# Mutational analysis of a nanobody against a bacterial TIM barrel protein

The target is a bacterial xylose isomerase-like TIM barrel domain-containing protein.

Target sequence: MRSTRELCAYAKEKGDMPICCEVFDYDIDKKALIGPAHLAARYAKTIREEFDNFGLMVDLSHIPMIHETIEESILPVKEYIIHAHMGNTVIKSPECEAYGDNHPRFGFPNSENDVPELARYLRLLLTIGFLNEKTRPIVSFEVKPWKDEWPEAVIANAKRTLNLAWELV

Starting nanobody, numbered sequentially: QVQLVESGGGLVQPGGSLRLSCAASRSISDFEYIGWYRQAPGKERESVASHYRNDATFYADSVKGRFTISRDNAKNTVYLQMNSLKPEDTAVYYCTTFEKDENEFSWGQGTQVTVSS

The two are predicted to dock like this:
């Protein structure tokens, strides 16, 4: 809390830059007693009482790791989102090299996210007003190649996945 | 906290139809989000259908084209019309909404749907 306030004050002094905190840092050992989305929302609310340059980053790849649905992860933090990442994760195959917070391509074997999940994510971000034509918010891919995958093929797959997902929105 | 009560579940043959109802204790026109989830034995609960205040809807791939979420503000009720039912649709179905002031989801107690020959 205190360090975040210091960063927000410094960023405003040096150029009114936003400070962005990523929501849902991965922790597979934690029990899901309280959803991390509501804790992130309380944190952001406290900071926003003093600083208007603070916001949250959400990441499609992290949502399955905390066992929330897309709605459960996004709705509580909707007023604080300033960045969104689009990505994937493997959580059901611990022997996989891409297991955990390792961002395999969309549709990676035994992974959680492909076209349907991305479409649902984008539709929710539109519905809550984060995605819109006026503000042109920051949305980025976070994917990387695994094994002998070519980087260009991974990027092309991500672009194809996004185009197909938009058709379903 | 809002009270949600599901009804309309039951036993139905494959290919049949059911309409589930979710009655709310306060005006559903105030709900930004309302949804249907289901949980089959031994499986995680999954989102089935979502309805947002701006009338946007979203469906799980497994039910798209067969299920329709709708609402009737005058009756304070949300519906899930389920057509062309399959044995894989057997589950307890739950209605849920997100309560902004409490920053948490409210859930009904569920209604059983069983699809079996």
């Amino acid at each position: 809390m205190r360090s975040t306030r210091e960063l927000c004050a410094y960023a405003k002094e040096k150029g009114d830059m936003p400070i962005c905190c990523e929501v849902f840092d991965y922790d597979i050992d934690k029990k899901a007693l309280i959803g991390p989305a509501h804790l992130a929302a309380r944190y952001a609310k406290t900071i926003r009482e003093e600083f208007d340059n603070f916001g949250l980053m959400v990441d499609l790849s992290h949502i399955p790791m905390i066992h929330e649905t897309i709605e459960e992860s996004i709705l509580p933090v909707k007023e604080y989102i300033i960045h969104a990442h689009m990505g994937n994760t493997v959580i059901k195959s611990p022997e996989c090299e891409a297991y955990g917070d390792n961002h395999p391509r969309f549709g990676f074997p035994n992974s959680e996210n492909d076209v349907p999940e991305l479409a649902r994510y984008l539709r929710l971000l539109l519905t809550i007003g984060f995605l819109n034509e006026k503000t042109r918010p920051i949305v980025s891919f976070e994917v990387k190649p695994w094994k002998d995958e070519w980087p260009e093929a991974v990027i092309a797959n991500a672009k194809r996945t996004l185009n197909l997902a938009w058709e379903l929105v | 906290q809002v009270q949600l009560v599901e009804s309309g579940g039951g036993l139905v043959q494959p290919g049949g139809s059911l309409r589930l109802s979710c009655a709310a204790s306060r005006s559903i026109s105030d709900f930004e989000y309302i949804g249907w989830y289901r949980q089959a034995p031994g499986k995680e609960r999954e989102s089935v259908a979502s309805h947002y205040r701006n009338d946007a809807t979203f469906y799980a791939d497994s039910v798209k084209g067969r299920f329709t979420i709708s609402r009737d503000n005058a009756k304070n009720t949300v519906y899930l019309q389920m057509n062309s039912l399959k044995p894989e649709d057997t589950a307890v179905y739950y209605c849920t909404t997100f309560e902004k002031d409490e920053n948490e989801f409210s859930w009904g107690q569920g209604t059983q749907v069983t699809v079996s020959s």

All structures and effects on binding come from computer modelling rather than measurement.

## CDR2 and CDR3 along the target helices

The first variant combines T57E and F105K. In the starting design, which serves as the reference, Thr57 grazes target Arg123 and Phe105 packs against target Glu72 and Leu75. Predicted binding is much weaker. No reliable pose emerges, possibly because lysine cannot cover Leu75 as a ring does, although the two mutations are not separated.

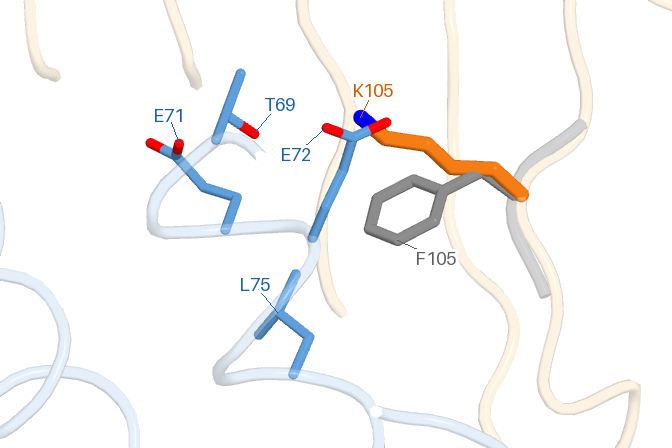
F105K is overlaid on the reference pose near target Glu72 and Leu75, with the old side chain gray, the new one orange and target residues blue. Each close-up shows one of several predicted models, with close polar atoms joined by dashes; the text follows the consensus of the predictions, so the two can differ.

F105Y alone adds a hydroxyl to the ring that lies against target Glu72 and Leu75. Predicted affinity decreases sharply. The model finds no dependable pose, suggesting that this site has little room or no suitable partner for the hydroxyl.

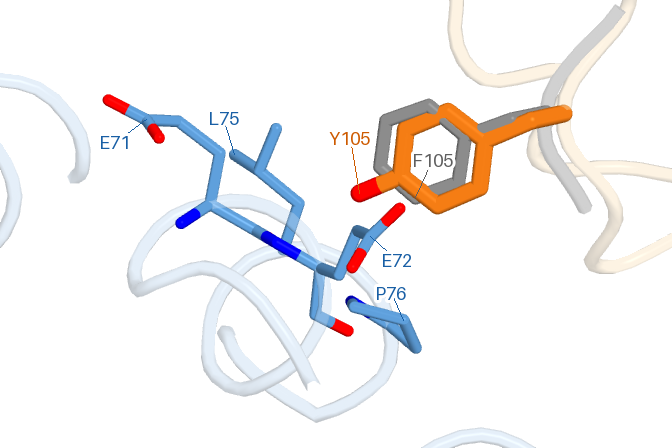
F105Y is shown with target Glu71, Glu72, Leu75 and Pro76.

Y52N and T57R alter CDR2, where Tyr52 hydrogen-bonds to target Glu71 and packs against it, Leu124 and Thr127, while Thr57 only brushes target Arg123. The pair is predicted to diminish binding. Asn52 keeps the hydrogen bond but none of the packing, Arg57 finds no lasting partner, and binder Ser50 loses its bond to Glu71. The missing aromatic surface is a plausible cause.

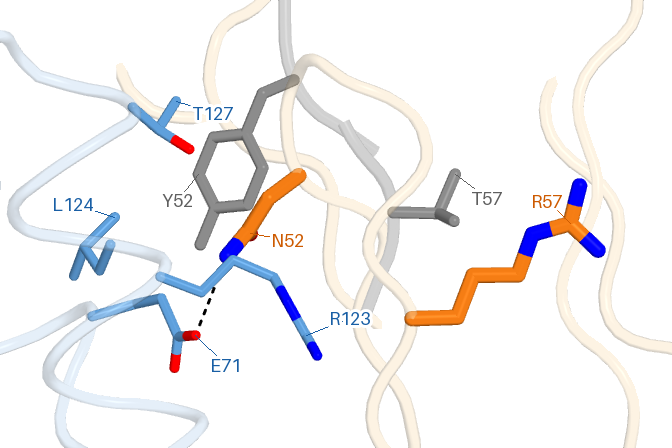
Y52N and T57R are shown with target Glu71, Arg123, Leu124 and Thr127.

F98M replaces a CDR3 ring that rests on target Leu75 and Pro76. Predicted binding is improved, and this variant becomes the reference. Met98 covers the same two residues, while binder Glu102 gains a backbone hydrogen bond to target Lys78 and binder Asn103 bonds to target Glu79. Binder Glu32 loses its salt bridge to Lys78. A flexible hydrophobic side chain may let the loop settle more favorably.

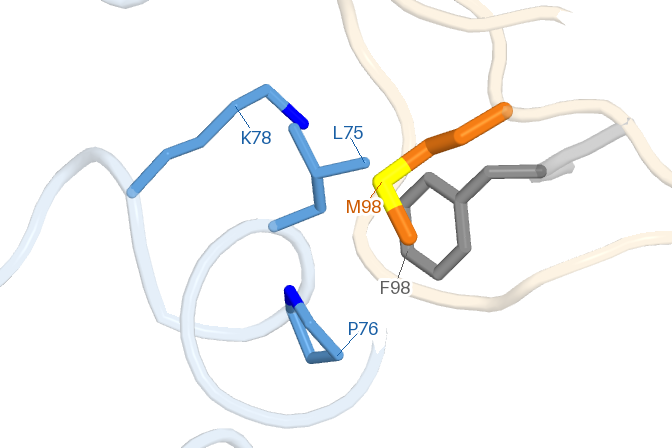
F98M is shown with target Leu75, Pro76 and Lys78.

N103D is next paired with F105Y. Asn103 packs on target Pro76 and hydrogen-bonds to its backbone and to Glu79, while Phe105 contacts target Glu72, Leu75 and Pro76. Predicted affinity decreases steeply, and the pose becomes uncertain. Aspartate would lack the amide hydrogen-bond donor and could repel Glu79, but the earlier F105Y result suggests that tyrosine alone could account for the loss.

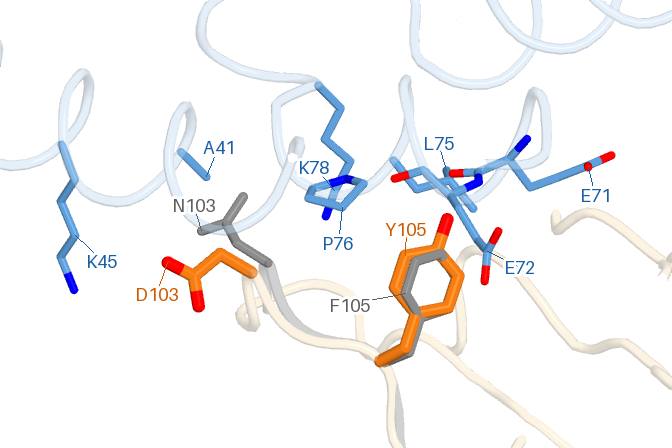
N103D and F105Y are overlaid on the reference pose near target Glu72, Leu75 and Pro76.

## CDR1, CDR2 and CDR3 around target Thr127 and Lys78

F31D and R53L change two residues with no persistent target contact. Together they are predicted to boost binding, and both are carried forward. Leu53 now packs on target Thr127, whereas Asp31 remains unengaged. Binder Glu44 reaches target His67, and binder Tyr52 shifts from target Glu71 to Leu75. Leucine against the threonine methyl group is an appealing explanation, though neither mutation is isolated.

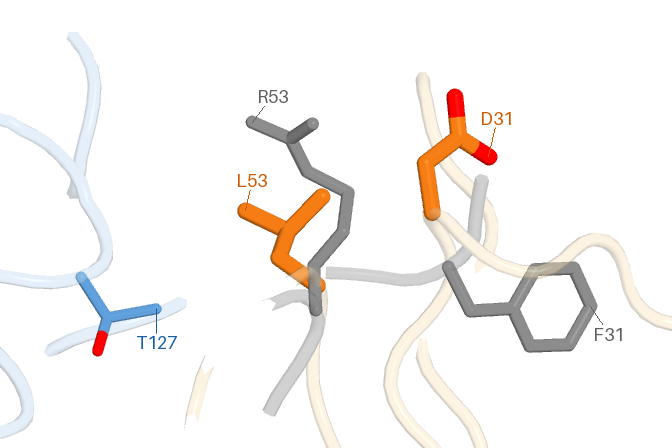
F31D and R53L are shown with target Thr127.

L53V shortens that contact with target Thr127, and the accompanying F105M removes the ring spanning target Glu71, Glu72, Leu75 and Pro76. Predicted binding is far weaker. Val53 scarcely reaches Thr127, Met105 retains only Glu72, and binder Asp55 loses its packing on target Arg123 and Thr127. Hydrophobicity alone seems insufficient without the right reach and shape.

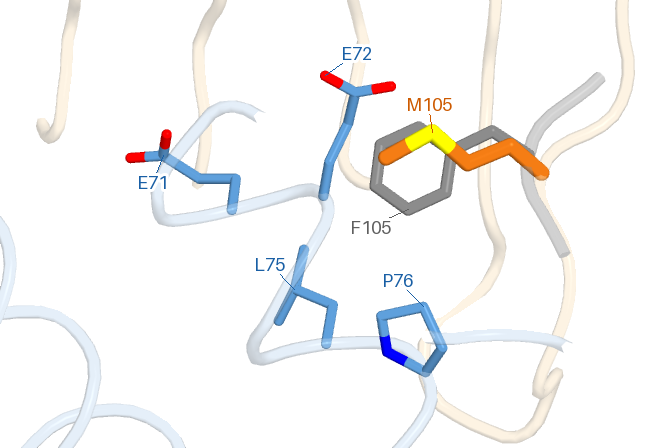
F105M is shown with target Glu71, Glu72, Leu75 and Pro76.

K100D and E104R reverse two CDR3 charges. Lys100 makes only glancing contact with target Lys78, and Glu104 packs on target His38. Predicted affinity increases, making this variant the reference. Asp100 forms a salt bridge with Lys78, binder Tyr52 gains a hydrogen bond to the same lysine, and Arg104 stays on His38. Turning a like-charge pair into an attractive one probably helps, but Arg104 may also contribute.

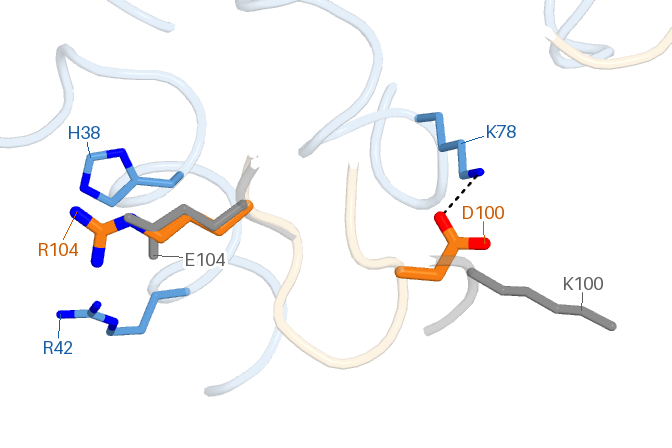
K100D and E104R are shown with target His38, Arg42 and Lys78.

D55G removes a CDR2 side chain that packs on target Arg123 and Thr127 and forms a salt bridge with the arginine. This single mutation is predicted to diminish binding greatly. No credible pose remains. Glycine supplies neither charge nor side-chain packing, and it may also loosen the loop.

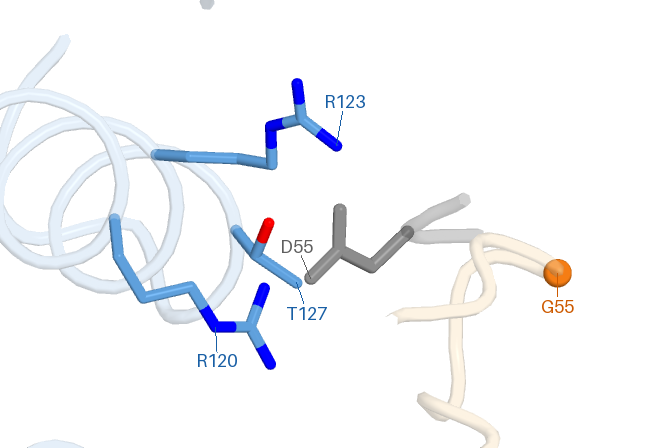
D55G is overlaid on the reference pose near target Arg120, Arg123 and Thr127.

E32L and E99D act on two glutamates that lack steady target contacts in the reference. Predicted binding is reduced. Leu32 packs on target Lys78, Thr127 and Ile128, while Asp99 stays unengaged. Binder Tyr52 leaves target Leu75 and bonds to Glu71 again, and binder Glu44 loses target His67. The added packing may come at the cost of shifting the rest of the interface.

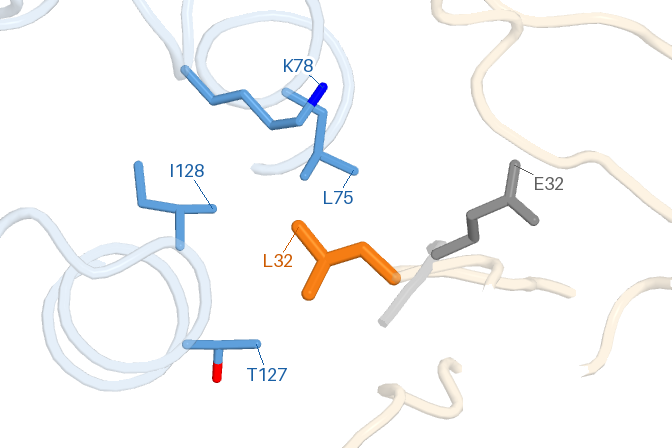
E32L is shown near target Lys78, Thr127 and Ile128, with the earlier binder overlaid on the new pose.

## Side chains facing target Leu75

In the variant with N54G and M98W, the original Asn54 has no regular partner, and Met98 sits on target Leu75 and Pro76. Predicted affinity decreases markedly. Trp98 still touches both residues, and Gly54 makes no steady contact. However, binder Tyr52 loses target Leu75 and Lys78, and the salt bridge from binder Asp55 to target Arg123 breaks. The bulky indole may push neighboring contacts apart.

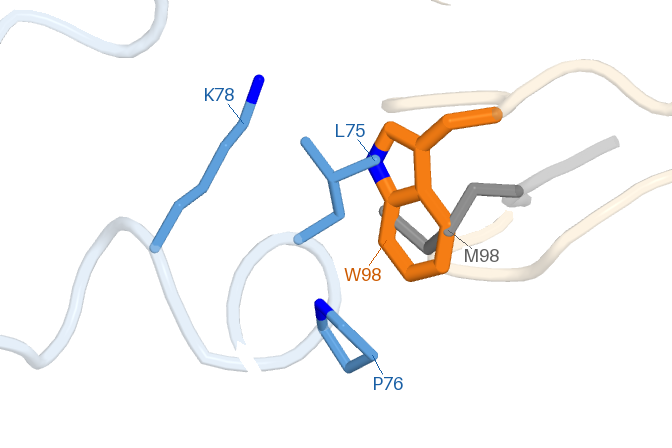
M98W is shown with target Leu75, Pro76 and Lys78.

Y52L is combined with R104E, which restores the starting glutamate. Tyr52 packs on target Leu75, Leu124 and Thr127 and hydrogen-bonds to Lys78, while Arg104 lies on target His38. Predicted binding is substantially weaker. Leu52 keeps only Leu124, and binder Asp55 loses its salt bridge. Glu104 retains His38 and gains a salt bridge to target Arg42, which apparently cannot offset the losses in CDR2.

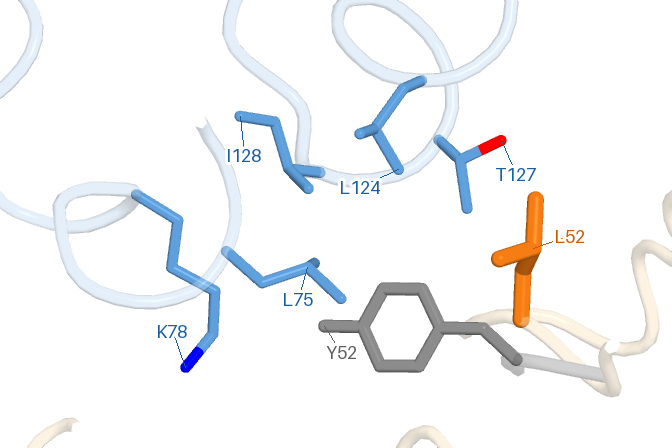
Y52L is shown with target Leu75, Lys78, Leu124 and Thr127.

Y33M and D100S replace a CDR1 ring lying on target Glu71 and Leu75 and the aspartate paired with target Lys78. Predicted binding is strongly reduced, and the model cannot place the nanobody with confidence. Losing either the flat packing surface or the negative charge could be responsible.

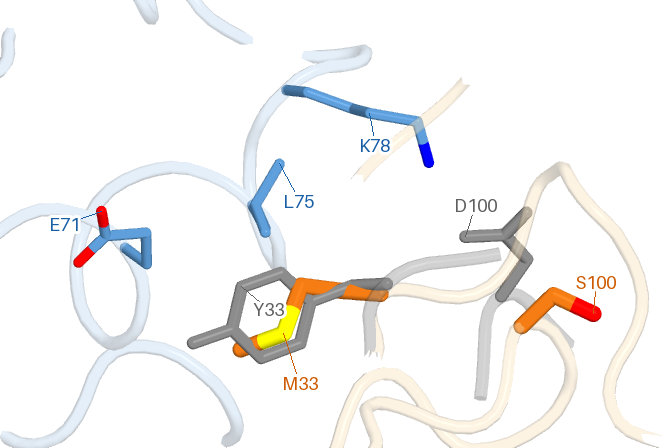
Y33M and D100S are shown with target Glu71, Leu75 and Lys78.

F58M and F105T remove two rings, one against target Arg120 and the other across target Glu71, Glu72, Leu75 and Pro76. The combination is predicted to diminish binding severely. No convincing pose results. Threonine is probably too small to cover the Phe105 site, while the effect of Met58 is unresolved.

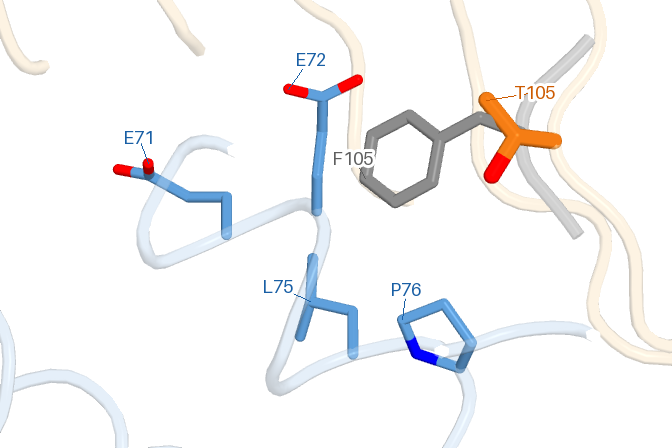
F105T is overlaid on the reference pose near target Glu71, Glu72, Leu75 and Pro76.

M98W on its own enlarges the side chain resting on target Leu75 and Pro76. Predicted affinity decreases sharply, this time without a trustworthy pose. Tryptophan is therefore enough to cause a large predicted loss without N54G, consistent with crowding.

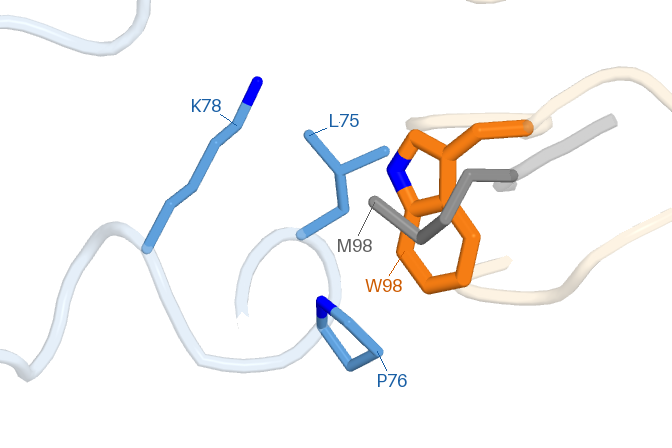
M98W alone is shown with target Leu75, Pro76 and Lys78.

M98A trims the same contact with target Leu75 and Pro76 to a methyl group. Predicted binding is again much weaker, and the pose is poorly defined. Alanine likely leaves the patch uncovered. Together with the phenylalanine and tryptophan results, this suggests a preference for intermediate size and flexibility.

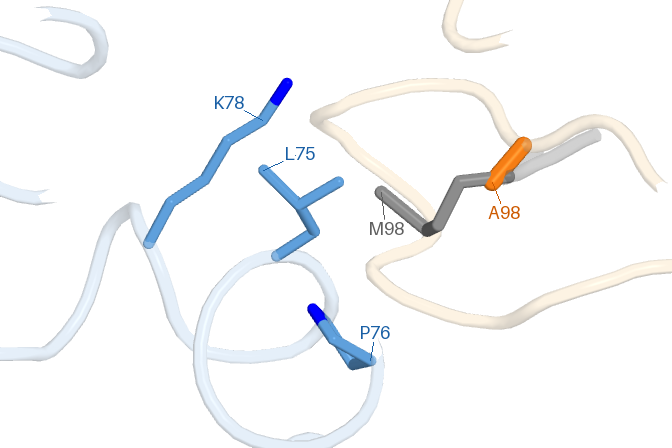
M98A is overlaid on the reference pose near target Leu75, Pro76 and Lys78.

## The interface as a whole

The best design carries F31D, R53L, F98M, K100D and E104R. Its predicted binding is far stronger than that of the starting nanobody, and its interface is modelled with moderate confidence.

Final sequence: QVQLVESGGGLVQPGGSLRLSCAASRSISDDEYIGWYRQAPGKERESVASHYLNDATFYADSVKGRFTISRDNAKNTVYLQMNSLKPEDTAVYYCTTMEDDENRFSWGQGTQVTVSS

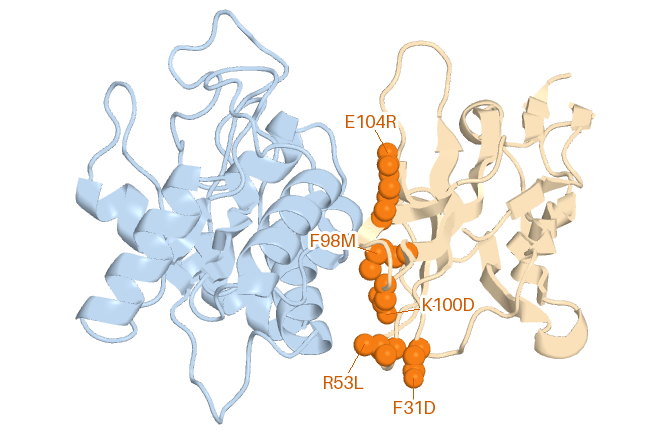
The final complex shows the target in pale blue, the binder in pale orange and side chains that differ from the start as orange spheres.

The predictions favor a closely fitted nonpolar cover for target Leu75 and Pro76, supplied by binder Met98 and Phe105, with Tyr33 and Tyr52 also on Leu75. Around it, they favor acidic partners for the target's basic residues, Asp55 for Arg123 and Asp100 for Lys78, and the reach of Leu53 toward target Thr127. Support is most direct for Asp55, Met98 and Phe105, which are each mutated alone. The other preferences rest on paired mutations.

The predictions argue against shrinking or greatly enlarging Met98, adding a hydroxyl to Phe105, or stripping the Asp55 side chain. Every variant that replaces Tyr33, Tyr52 or Phe105 also has weaker predicted binding. A new contact, such as those made by Leu32 or Glu104, is no guarantee of improvement when established contacts are lost alongside it.